The target is the Nmd3 N-terminal domain-containing protein from Nitrospirota; the sequence used may be one domain of it.

Target sequence: MKPMNKPYQLQYKKKTASSDAYIPRGASQVSVCERCHAVYRNKRWYADEKMYDGTVKSPGISKILCPACLKIRDNFPGGIVTLKGSYVESHRQELLNLIRNEEDRARGFNPLERIISVRENGFGALIVSTTNEKLAQRLGRAIKKAFHGEVNYKWSHDNKLVRVDCEKAA

Starting binder, 80 residues: GLEEFKELDKKAFELLVKAYKAAAKSGEEAMDFYSYLLDRYKKIRYEFAKEGQDDPDALREAIEELKDLILFLEDFIENQ

Structure prediction before any mutation:
């Protein structure tokens, strides 16, 4: 059975995601992020300090902020994960470790997937903001597997934002 | 390589069919999220067609993106 959205071939050939504002425009083919040392080349970002050291002094490169560092600076999330339920208080350190581990795993394949913030509201919920919606989804998956709660995903087309609600009463 | 991409692409497509059926039974909010996942798939295919057979980094990225998408499709289907 074929996907129902065959007309979307024209759409995705000609559409860029709303994150275009965070793609380096006017940058050279080779750029470095002056904050996190990610390297942009071949239309990709790499987290590799050896590559950074070999690139940073080359003539003609641009020194910019990568899309992730821009989103962190501007507090402009691609994903928001909300953790609710009594398990949050009782497993706080385990949850914080899980969140850090998922960000570390993301470094292995996409340096732009970063945590912006982890906040606790006044009702015992943890609110995790991510630069990229994919990291938020992976957090939701990892939390569901660890705690067997309910996970709900919502997509906001206008904001290009995934909201992930993780809830468990006990 | 190219054989791994083809295997993952076939699996992702089969999961997209299942995800569509699950979303159609669940309602409009689920269909919105399905559409997001479908757009992710279409972008992977577009980037692969553009550079994936000639650029090893593009091929590796396409494979990693498909693996990630497959996990999200499986999770989405399970949650419906």
């Amino acid at each position: 059975m074929k996907p129902m959205n065959k007309p979307y071939q024209l759409q995705y050939k000609k559409k860029t995601a709303s994150s275009d504002a965070y793609i380096p425009r006017g940058a050279s083919q080779v750029s470095v992020c002056e904050r996190c040392h990610a390297v942009y080349r071949n239309k990709r970002w790499y987290a590799d300090e050896k590559m950074y050291d070999g690139t940073v002094k080359s003539p003609g490169i641009s020194k910019i902020l990568c899309p992730a560092c821009l989103k962190i600076r501007d507090n402009f999330p691609g994903g928001i994960v909300t953790l609710k339920g009594s398990y949050v208080e009782s497993h706080r350190q385990e949850l914080l470790n899980l969140i850090r581990n998922e960000e570390d795993r993301a470094r292995g394949f996409n340096p732009l997937e970063r945590i912006i913030s982890v906040r606790e509201n006044g009702f015992g919920a943890l609110i995790v903001s991510t630069t990229n919606e994919k990291l938020a989804q992976r957090l939701g998956r990892a939390i569901k597997k660890a705690f067997h709660g309910e996970v709900n995903y919502k997509w906001s087309h206008d904001n290009k934002l995934v909201r992930v609600d993780c809830e468990k009463a006990a | 390589g190219l054989e791994e991409f083809k295997e993952l692409d076939k699996k992702a497509f089969e999961l997209l069919v299942k995800a569509y059926k699950a979303a159609a039974k669940s309602g409009e909010e689920a269909m919105d999220f399905y559409s997001y996942l479908l757009d992710r798939y279409k972008k992977i295919r577009y980037e692969f067609a553009k550079e994936g057979q000639d650029d090893p980094d593009a091929l590796r990225e396409a494979i990693e993106e498909l693996k990630d998408l497959i996990l999200f499709l499986e999770d989405f289907i399970e949650n419906q």

Every structure and every binding effect described here is a model's prediction, not an experimental finding.

## Variant 1: N79S

The reference is the starting design. Residue N79 lies near the end of the binder's helix 3. What happens when it is swapped for serine, N79S?

Result: The variant scores level with the reference, which stays as it was. In the reference, binder N79 hydrogen-bonds to target K144; the shorter S79 has no lasting contact with the target. The pose also shifts. Binder D75 gives up a hydrogen bond to target Y153 and gains a salt bridge with target R141, while binder E51 loses its salt bridge with target R44. The gain at D75 may help to offset the losses.

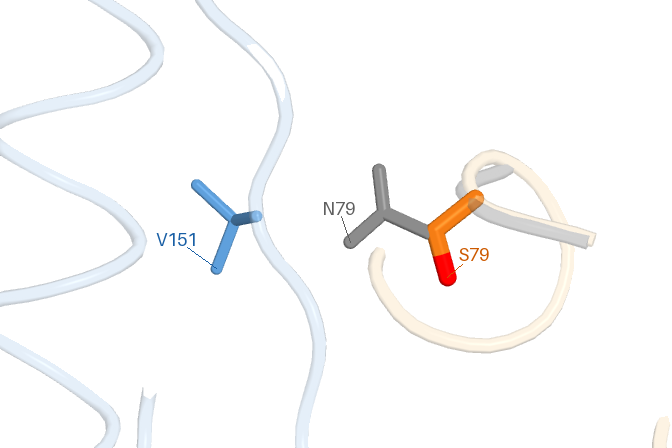
Close-up of N79S, with the old side chain in gray, the new one in orange and target residue V151 in blue, the old binder laid onto the new pose. These views use one predicted model apiece and draw its polar contacts as dashes; the text counts only contacts that most of the models share.

## Variant 2: K50E/D68E

The reference is still the starting design. One swap, K50E, reverses a charge near the end of helix 2; the other, D68E, lengthens an acidic side chain in the middle of helix 3. How does the pair fare?

Result: Predicted binding is stronger, and K50E/D68E becomes the new reference. The local contacts say little about why. Position 50 has no lasting contact with the target before or after, and position 68 keeps both its salt bridge and its packing with target R138. Elsewhere, binder D75 trades a hydrogen bond to target Y153 for a salt bridge with target R141. Added negative charge may suit a target surface rich in lysine and arginine, but the two swaps came together, so neither can be credited alone.

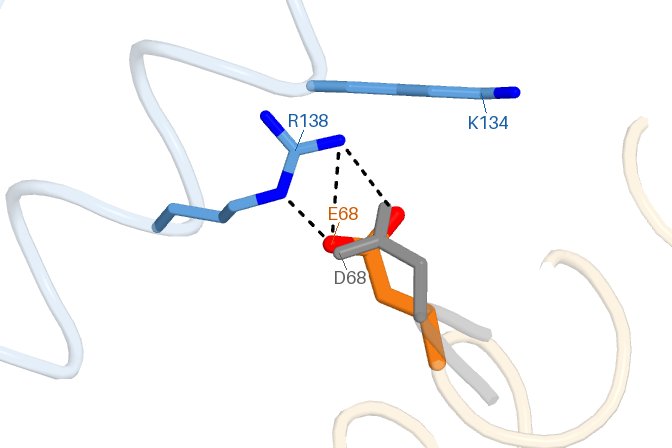
Close-up of D68E, with target residues K134 and R138.

## Variant 3: K43P

The reference now carries K50E/D68E. K43 sits in the second half of helix 2. What does proline do there, as K43P?

Result: K43P is computed to be unfavorable, and the reference is kept. Contacts explain little of this: binder K43 has only a slight contact with target T16, and P43 has an equally slight one with target K14. A likelier reason lies within the binder, since proline fits poorly inside a helix, and helix 2 carries much of the interface.

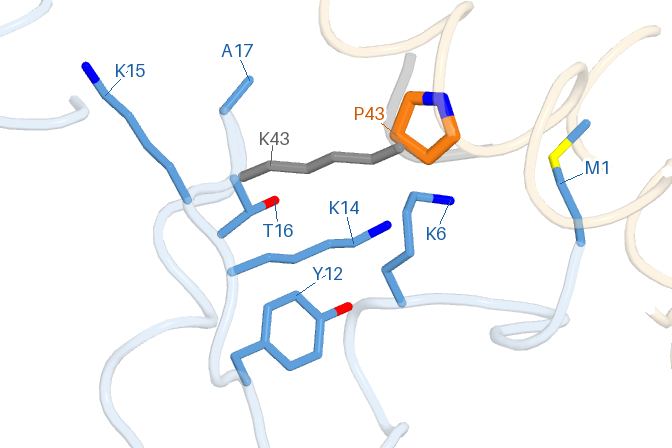
Close-up of K43P, with target residues M1, K6, Y12, K14, K15, T16 and A17.

## Variant 4: F72A

The reference is unchanged. F72 is a large aromatic residue in helix 3. What follows from cutting it down to alanine, F72A?

Result: The variant outperforms the reference in silico and replaces it. Binder F72 rests against target Q137, R138 and R141, whereas A72 only grazes Q137 and R141. Contact is lost at this position, yet neighbors gain: binder F33 now packs against target Q137, binder E68 forms a salt bridge with target R141, and binder D75 packs against R141 in place of its salt bridge there. E68 no longer packs against R138. Perhaps the smaller side chain leaves room for these other contacts.

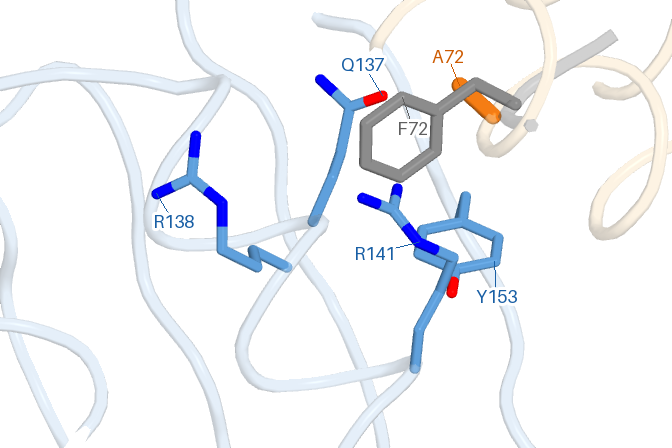
Close-up of F72A, with target residues Q137, R138, R141 and Y153.

## Variant 5: Y46A/N79S

The reference now carries K50E/D68E/F72A. Y46A removes an aromatic side chain from helix 2, and N79S returns, this time in a new background. Does the pair change the score?

Result: Predicted binding is essentially unchanged, so the reference stays. Binder Y46 has only a slight contact with target K13, and A46 has none that lasts. Binder N79 hydrogen-bonds to target K144; S79 packs against target Y153 instead. Around them, binder D75 exchanges its contacts with target K144 and Y153 for a salt bridge with target R141, and binder E68 loses its own salt bridge with R141. These gains and losses may roughly cancel.

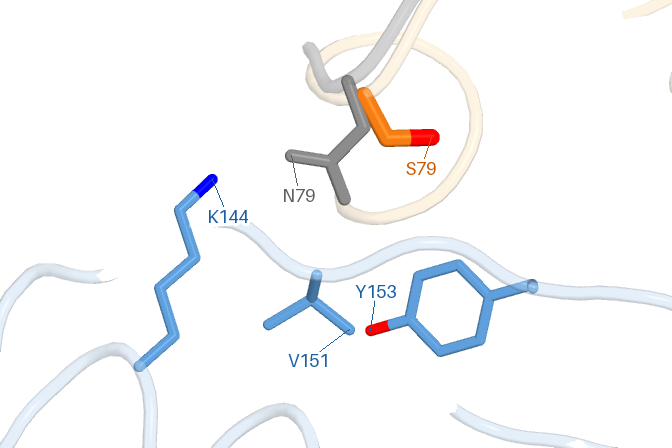
Close-up of N79S, with target residues K144, V151 and Y153.

## Variant 6: F33E

The reference is unchanged. F33 is an aromatic residue in the first half of helix 2. What happens when a negative charge takes its place, F33E?

Result: The swap is predicted to destabilize the complex by a wide margin, and the reference is kept. Binder F33 nestles among target Q137, Y153, K154, W155 and V162, a patch that includes two aromatic rings. With E33 the model no longer settles on a dependable arrangement, so its new contacts cannot be read. The likely reason is that a charged side chain is a poor replacement for a greasy ring against this patch.

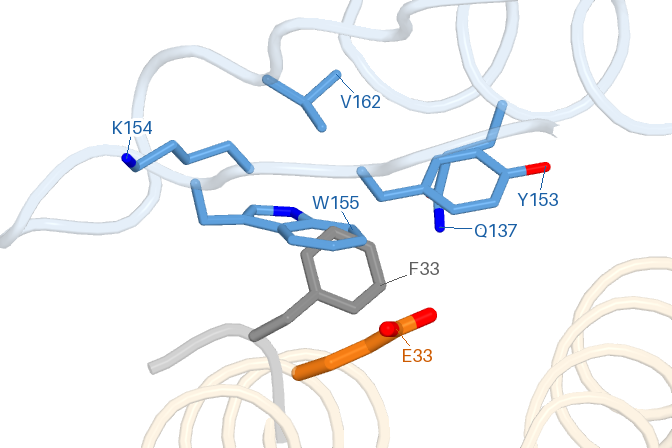
Close-up of F33E, with target residues Q137, Y153, K154, W155 and V162.

## Variant 7: E68S

The reference still carries K50E/D68E/F72A. What if the glutamate at position 68, in helix 3, becomes the small, uncharged serine, E68S?

Result: The variant is far inferior by the score, and the reference stays. Binder E68 forms salt bridges with target R138 and R141; S68 has only a faint contact with R138. Binder E65 picks up a salt bridge with target K134, but binder Y36 loses its hydrogen bond to target Q137. The loss of a negative charge facing two arginines probably accounts for much of the drop.

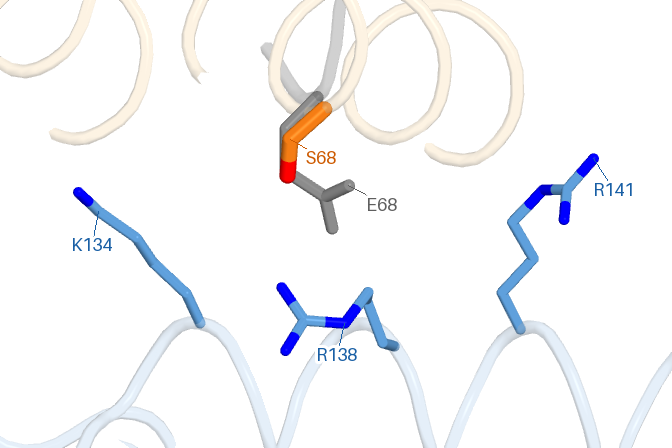
Close-up of E68S, with target residues K134, R138 and R141.

## Variant 8: D32H

The reference is unchanged. D32 is next to F33 in helix 2. How does histidine do in its place, as D32H?

Result: There is no real difference in predicted binding, and the reference stays. Both binder D32 and its replacement H32 make only a slight contact with target W155. The pose moves somewhat, but no other contact is clearly won or lost, which agrees with the level score.

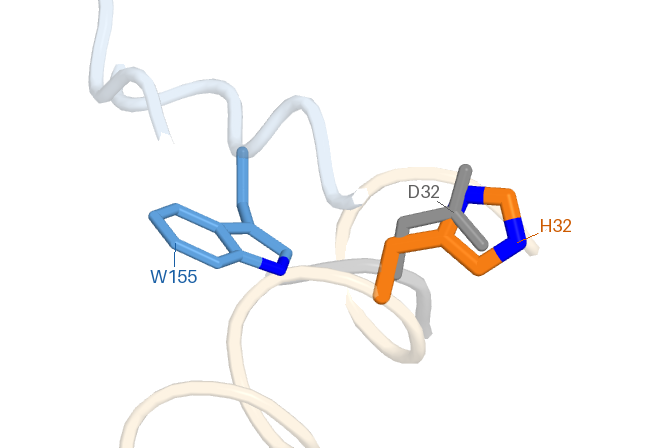
Close-up of D32H, with target residue W155.

## Variant 9: E64R

The reference is unchanged. E64 is in the first half of helix 3. What does a swap from negative to positive charge do here, E64R?

Result: E64R is computed to be favorable and joins the reference. Binder E64 has no lasting contact with the target, while R64 packs against target F109. It also comes near target R138, a like charge that should be mildly unwelcome. The inference is that the longer arginine gains more from the aromatic ring than it loses to that repulsion.

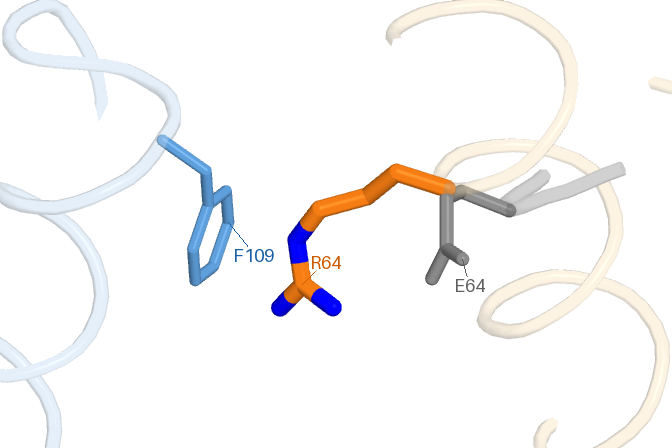
Close-up of E64R, with target residue F109.

## Variant 10: L71F

The reference now carries K50E/E64R/D68E/F72A. L71 is in helix 3. What does a bulkier, aromatic side chain do there, L71F?

Result: Predicted binding is much weaker, and the reference is kept. Binder L71 only brushes target R141, and F71 packs against it more fully. That local gain comes with losses elsewhere: binder Y36 loses both its hydrogen bond and its packing with target Q137, and binder E68 loses its salt bridge with R141. The extra bulk may push better contacts out of place.

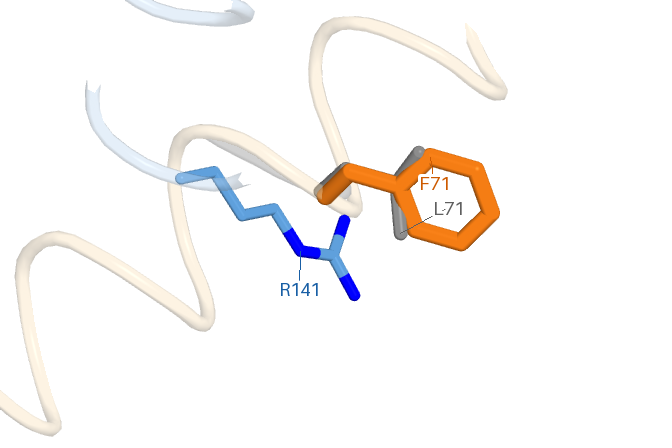
Close-up of L71F, with target residue R141.

## Variant 11: K42Q

The reference is unchanged. K42 lies in the second half of helix 2. What happens when its charge is removed and its side chain shortened, K42Q?

Result: The variant underperforms badly in silico, and the reference stays. Binder K42 packs against target Y8. Q42 loses that partner and has only slight contacts with target Q11 and Y12. Glutamine is shorter than lysine and uncharged, and either difference could matter beside a tyrosine.

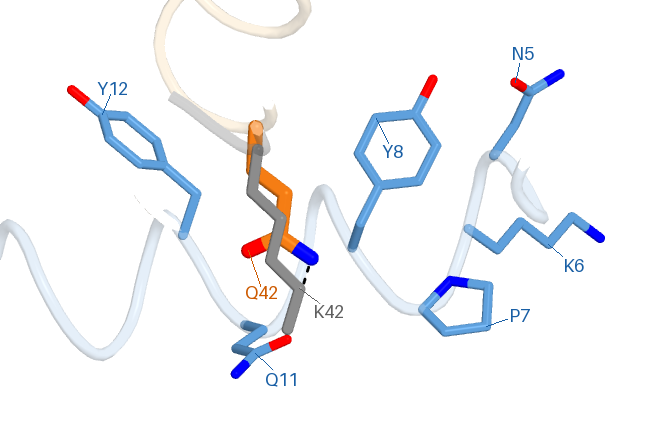
Close-up of K42Q, with target residues N5, K6, P7, Y8, Q11 and Y12.

## Variant 12: R64E/L71F

The reference is unchanged. R64E restores the original glutamate in helix 3, and L71F is tried again beside it. How does this pair score?

Result: The pair is predicted to destabilize the complex strongly, so the reference is kept. Binder R64 gives up its packing against target F109, and E64 finds no lasting contact. Binder F71 again packs against target R141, where L71 only brushed it. L71F alone already scored far below this reference, so it probably accounts for much of the loss, but this pair cannot show how much each swap contributes.

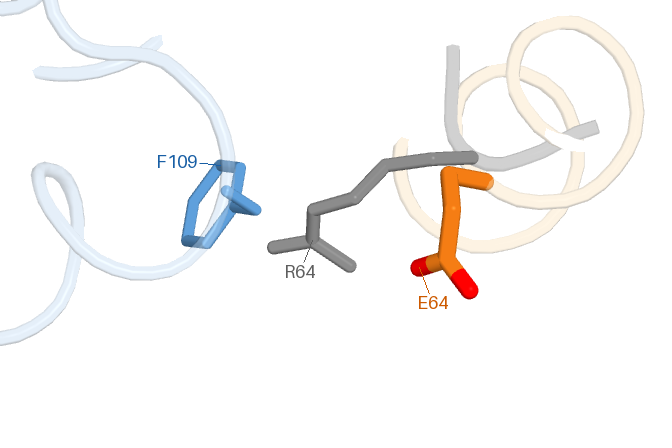
Close-up of R64E, with target residue F109.

## Variant 13: D32A

The reference is unchanged. Position 32 in helix 2 now receives a small, nonpolar side chain, D32A. What is the effect?

Result: D32A is inferior by the score, and the reference stays. The contacts do not explain this, since binder D32 and A32 alike make only a slight contact with target W155. Loss of the negative charge is not enough of a reason either, because D32H also removed it and scored level, though in an earlier reference.

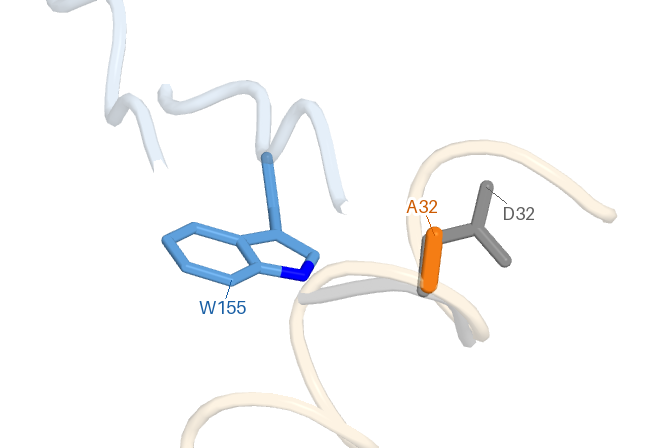
Close-up of D32A, with target residue W155.

## Variant 14: Y36E/K42I

The reference is unchanged. Both swaps are in helix 2: Y36E puts a charge in place of an aromatic residue, and K42I puts a greasy side chain in place of a charged one. What do they do together?

Result: Predicted binding is far weaker, and the reference is kept. Binder Y36 hydrogen-bonds to target E133 and Q137 and packs against both, as well as W155 and V162; E36 keeps no lasting contact. Binder K42 leaves target Y8, and I42 packs against target T55 in a different overall pose. An acid near target E133 is a plausible problem, but the swaps are not separated here.

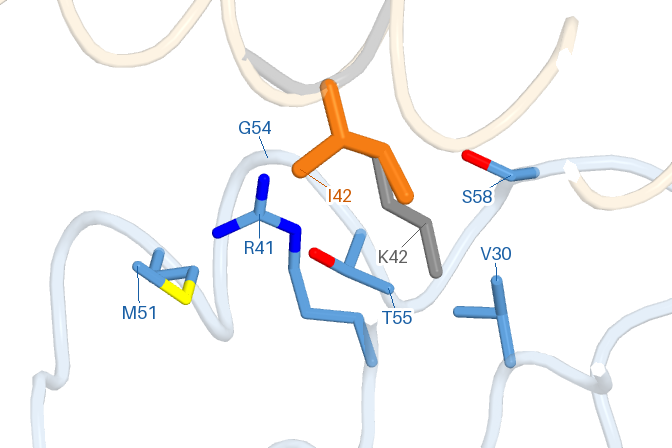
Close-up of K42I, the old binder laid onto the new pose, with target residues V30, R41, M51, G54, T55 and S58.

## Variant 15: E29V

The reference is unchanged. E29 is near the start of helix 2. What if its negative charge gives way to valine, E29V?

Result: The swap is computed to be highly unfavorable, and the reference stays. Binder E29 packs against target K154 and forms a salt bridge with it. V29 makes only slight contacts with target Y153 and K154, and binder E68 also loses its salt bridge with target R141. Valine has no charge to pair with the lysine, which is the likeliest reason for the drop.

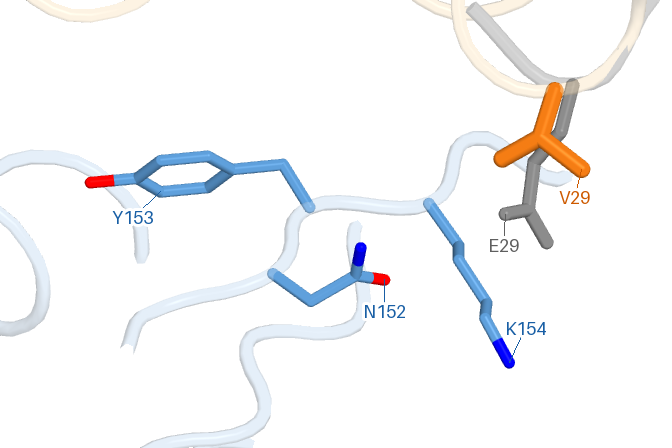
Close-up of E29V, with target residues N152, Y153 and K154.

## Variant 16: E68D

The reference is unchanged. Position 68 in helix 3 goes back to the shorter acid, E68D. Does the length matter?

Result: The two designs are tied by the score, and the reference stays. Binder D68 keeps the salt bridges with target R138 and R141 and adds packing against R138, while binder R64 moves away from its like-charged neighbor R138. Either acid seems to serve here. That leaves open how much D68E gave to the earlier gain it shared with K50E.

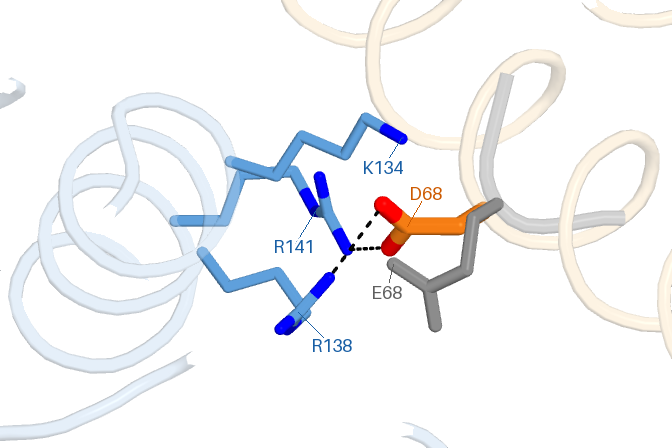
Close-up of E68D, with target residues K134, R138 and R141.

## Variant 17: Y36Q

The reference is unchanged. Y36, in the middle of helix 2, is now swapped alone for a polar, uncharged side chain, Y36Q. How does it compare?

Result: The variant is vastly inferior by the score, and the reference is kept. Binder Y36 combines hydrogen bonds to target E133 and Q137 with packing against both and against W155 and V162. With Q36 the model gives no trustworthy placement, so the new contacts cannot be read. Glutamine is polar but lacks the aromatic ring, which suggests that the ring is needed.

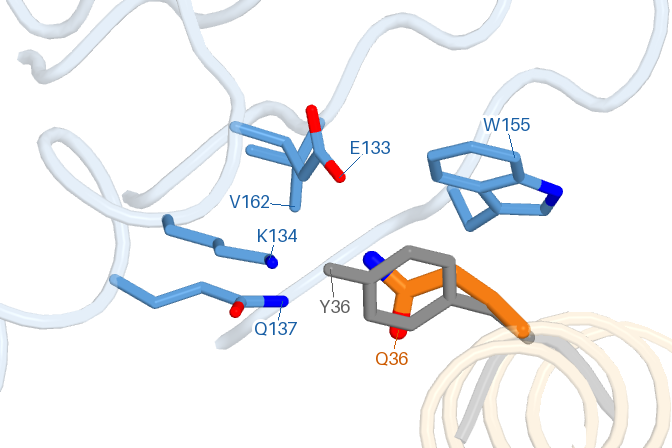
Close-up of Y36Q, with target residues E133, K134, Q137, W155 and V162.

## Variant 18: Y46A

The reference is unchanged. Y46, late in helix 2, is swapped for alanine on its own, Y46A. What changes?

Result: Predicted binding holds steady, and the reference stays. Binder Y46 packs against target K15, and A46 has no lasting contact with the target. Losing this contact appears to cost little, in line with the level score when Y46A was paired with N79S.

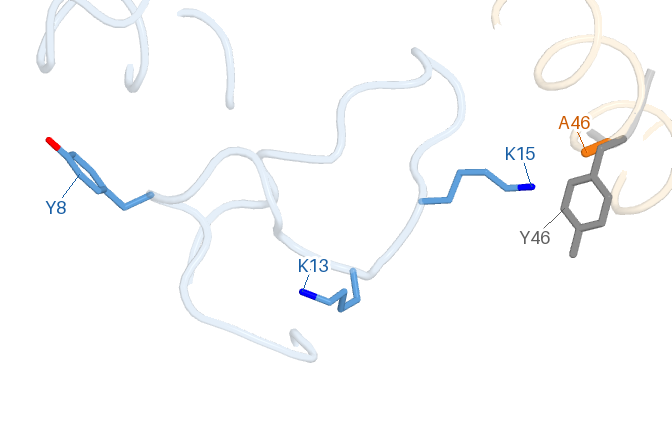
Close-up of Y46A, with target residues Y8, K13 and K15.

## The final design

The best design carries K50E/E64R/D68E/F72A, and its predicted binding is far stronger than that of the starting design.

Final binder: GLEEFKELDKKAFELLVKAYKAAAKSGEEAMDFYSYLLDRYKKIRYEFAEEGQDDPDALREAIRELKELILALEDFIENQ

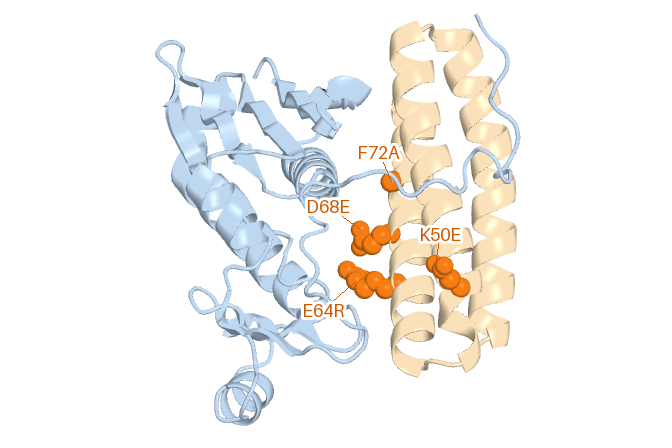
The whole final complex, target in pale blue and binder in pale orange, with the side chains that differ from the start as orange spheres.

## What this target wants from a binder

The predictions favor a helix 2 with aromatic residues at its center. F33 sits against target Y153, W155 and V162, and Y36 adds hydrogen bonds to E133 and Q137. Glutamate at 33 and glutamine at 36 both score far worse, so these positions seem to need a ring rather than mere polarity or charge.

Around that center, the target's basic residues call for acids. E29 pairs with target K154, and an acid at 68 pairs with R138 and R141. Valine at 29 and serine at 68 are heavily penalized, while aspartate and glutamate at 68 score alike. In the final model, binder E51, D55 and E61 also form salt bridges with target R44, and E78 with K144, though no swap tested these four.

Positive charge has its place too, beside target aromatics: K42 against Y8, and R64 against F109. Glutamine at 42 costs a great deal by the score, and isoleucine there failed only in company with Y36E, so its own effect is unknown.

Size matters in helix 3. Alanine is favored over phenylalanine at 72, and leucine over phenylalanine at 71, so a new contact made by a bulky side chain is no guarantee of a better score. Proline at 43, inside helix 2, is best avoided.

Some positions look forgiving. Alanine at 46 and serine at 79 leave the score level, and position 32 accepts histidine but not alanine, for reasons the contacts do not show. The benefit of K50E/D68E belongs to the pair, since K50E was never tried alone.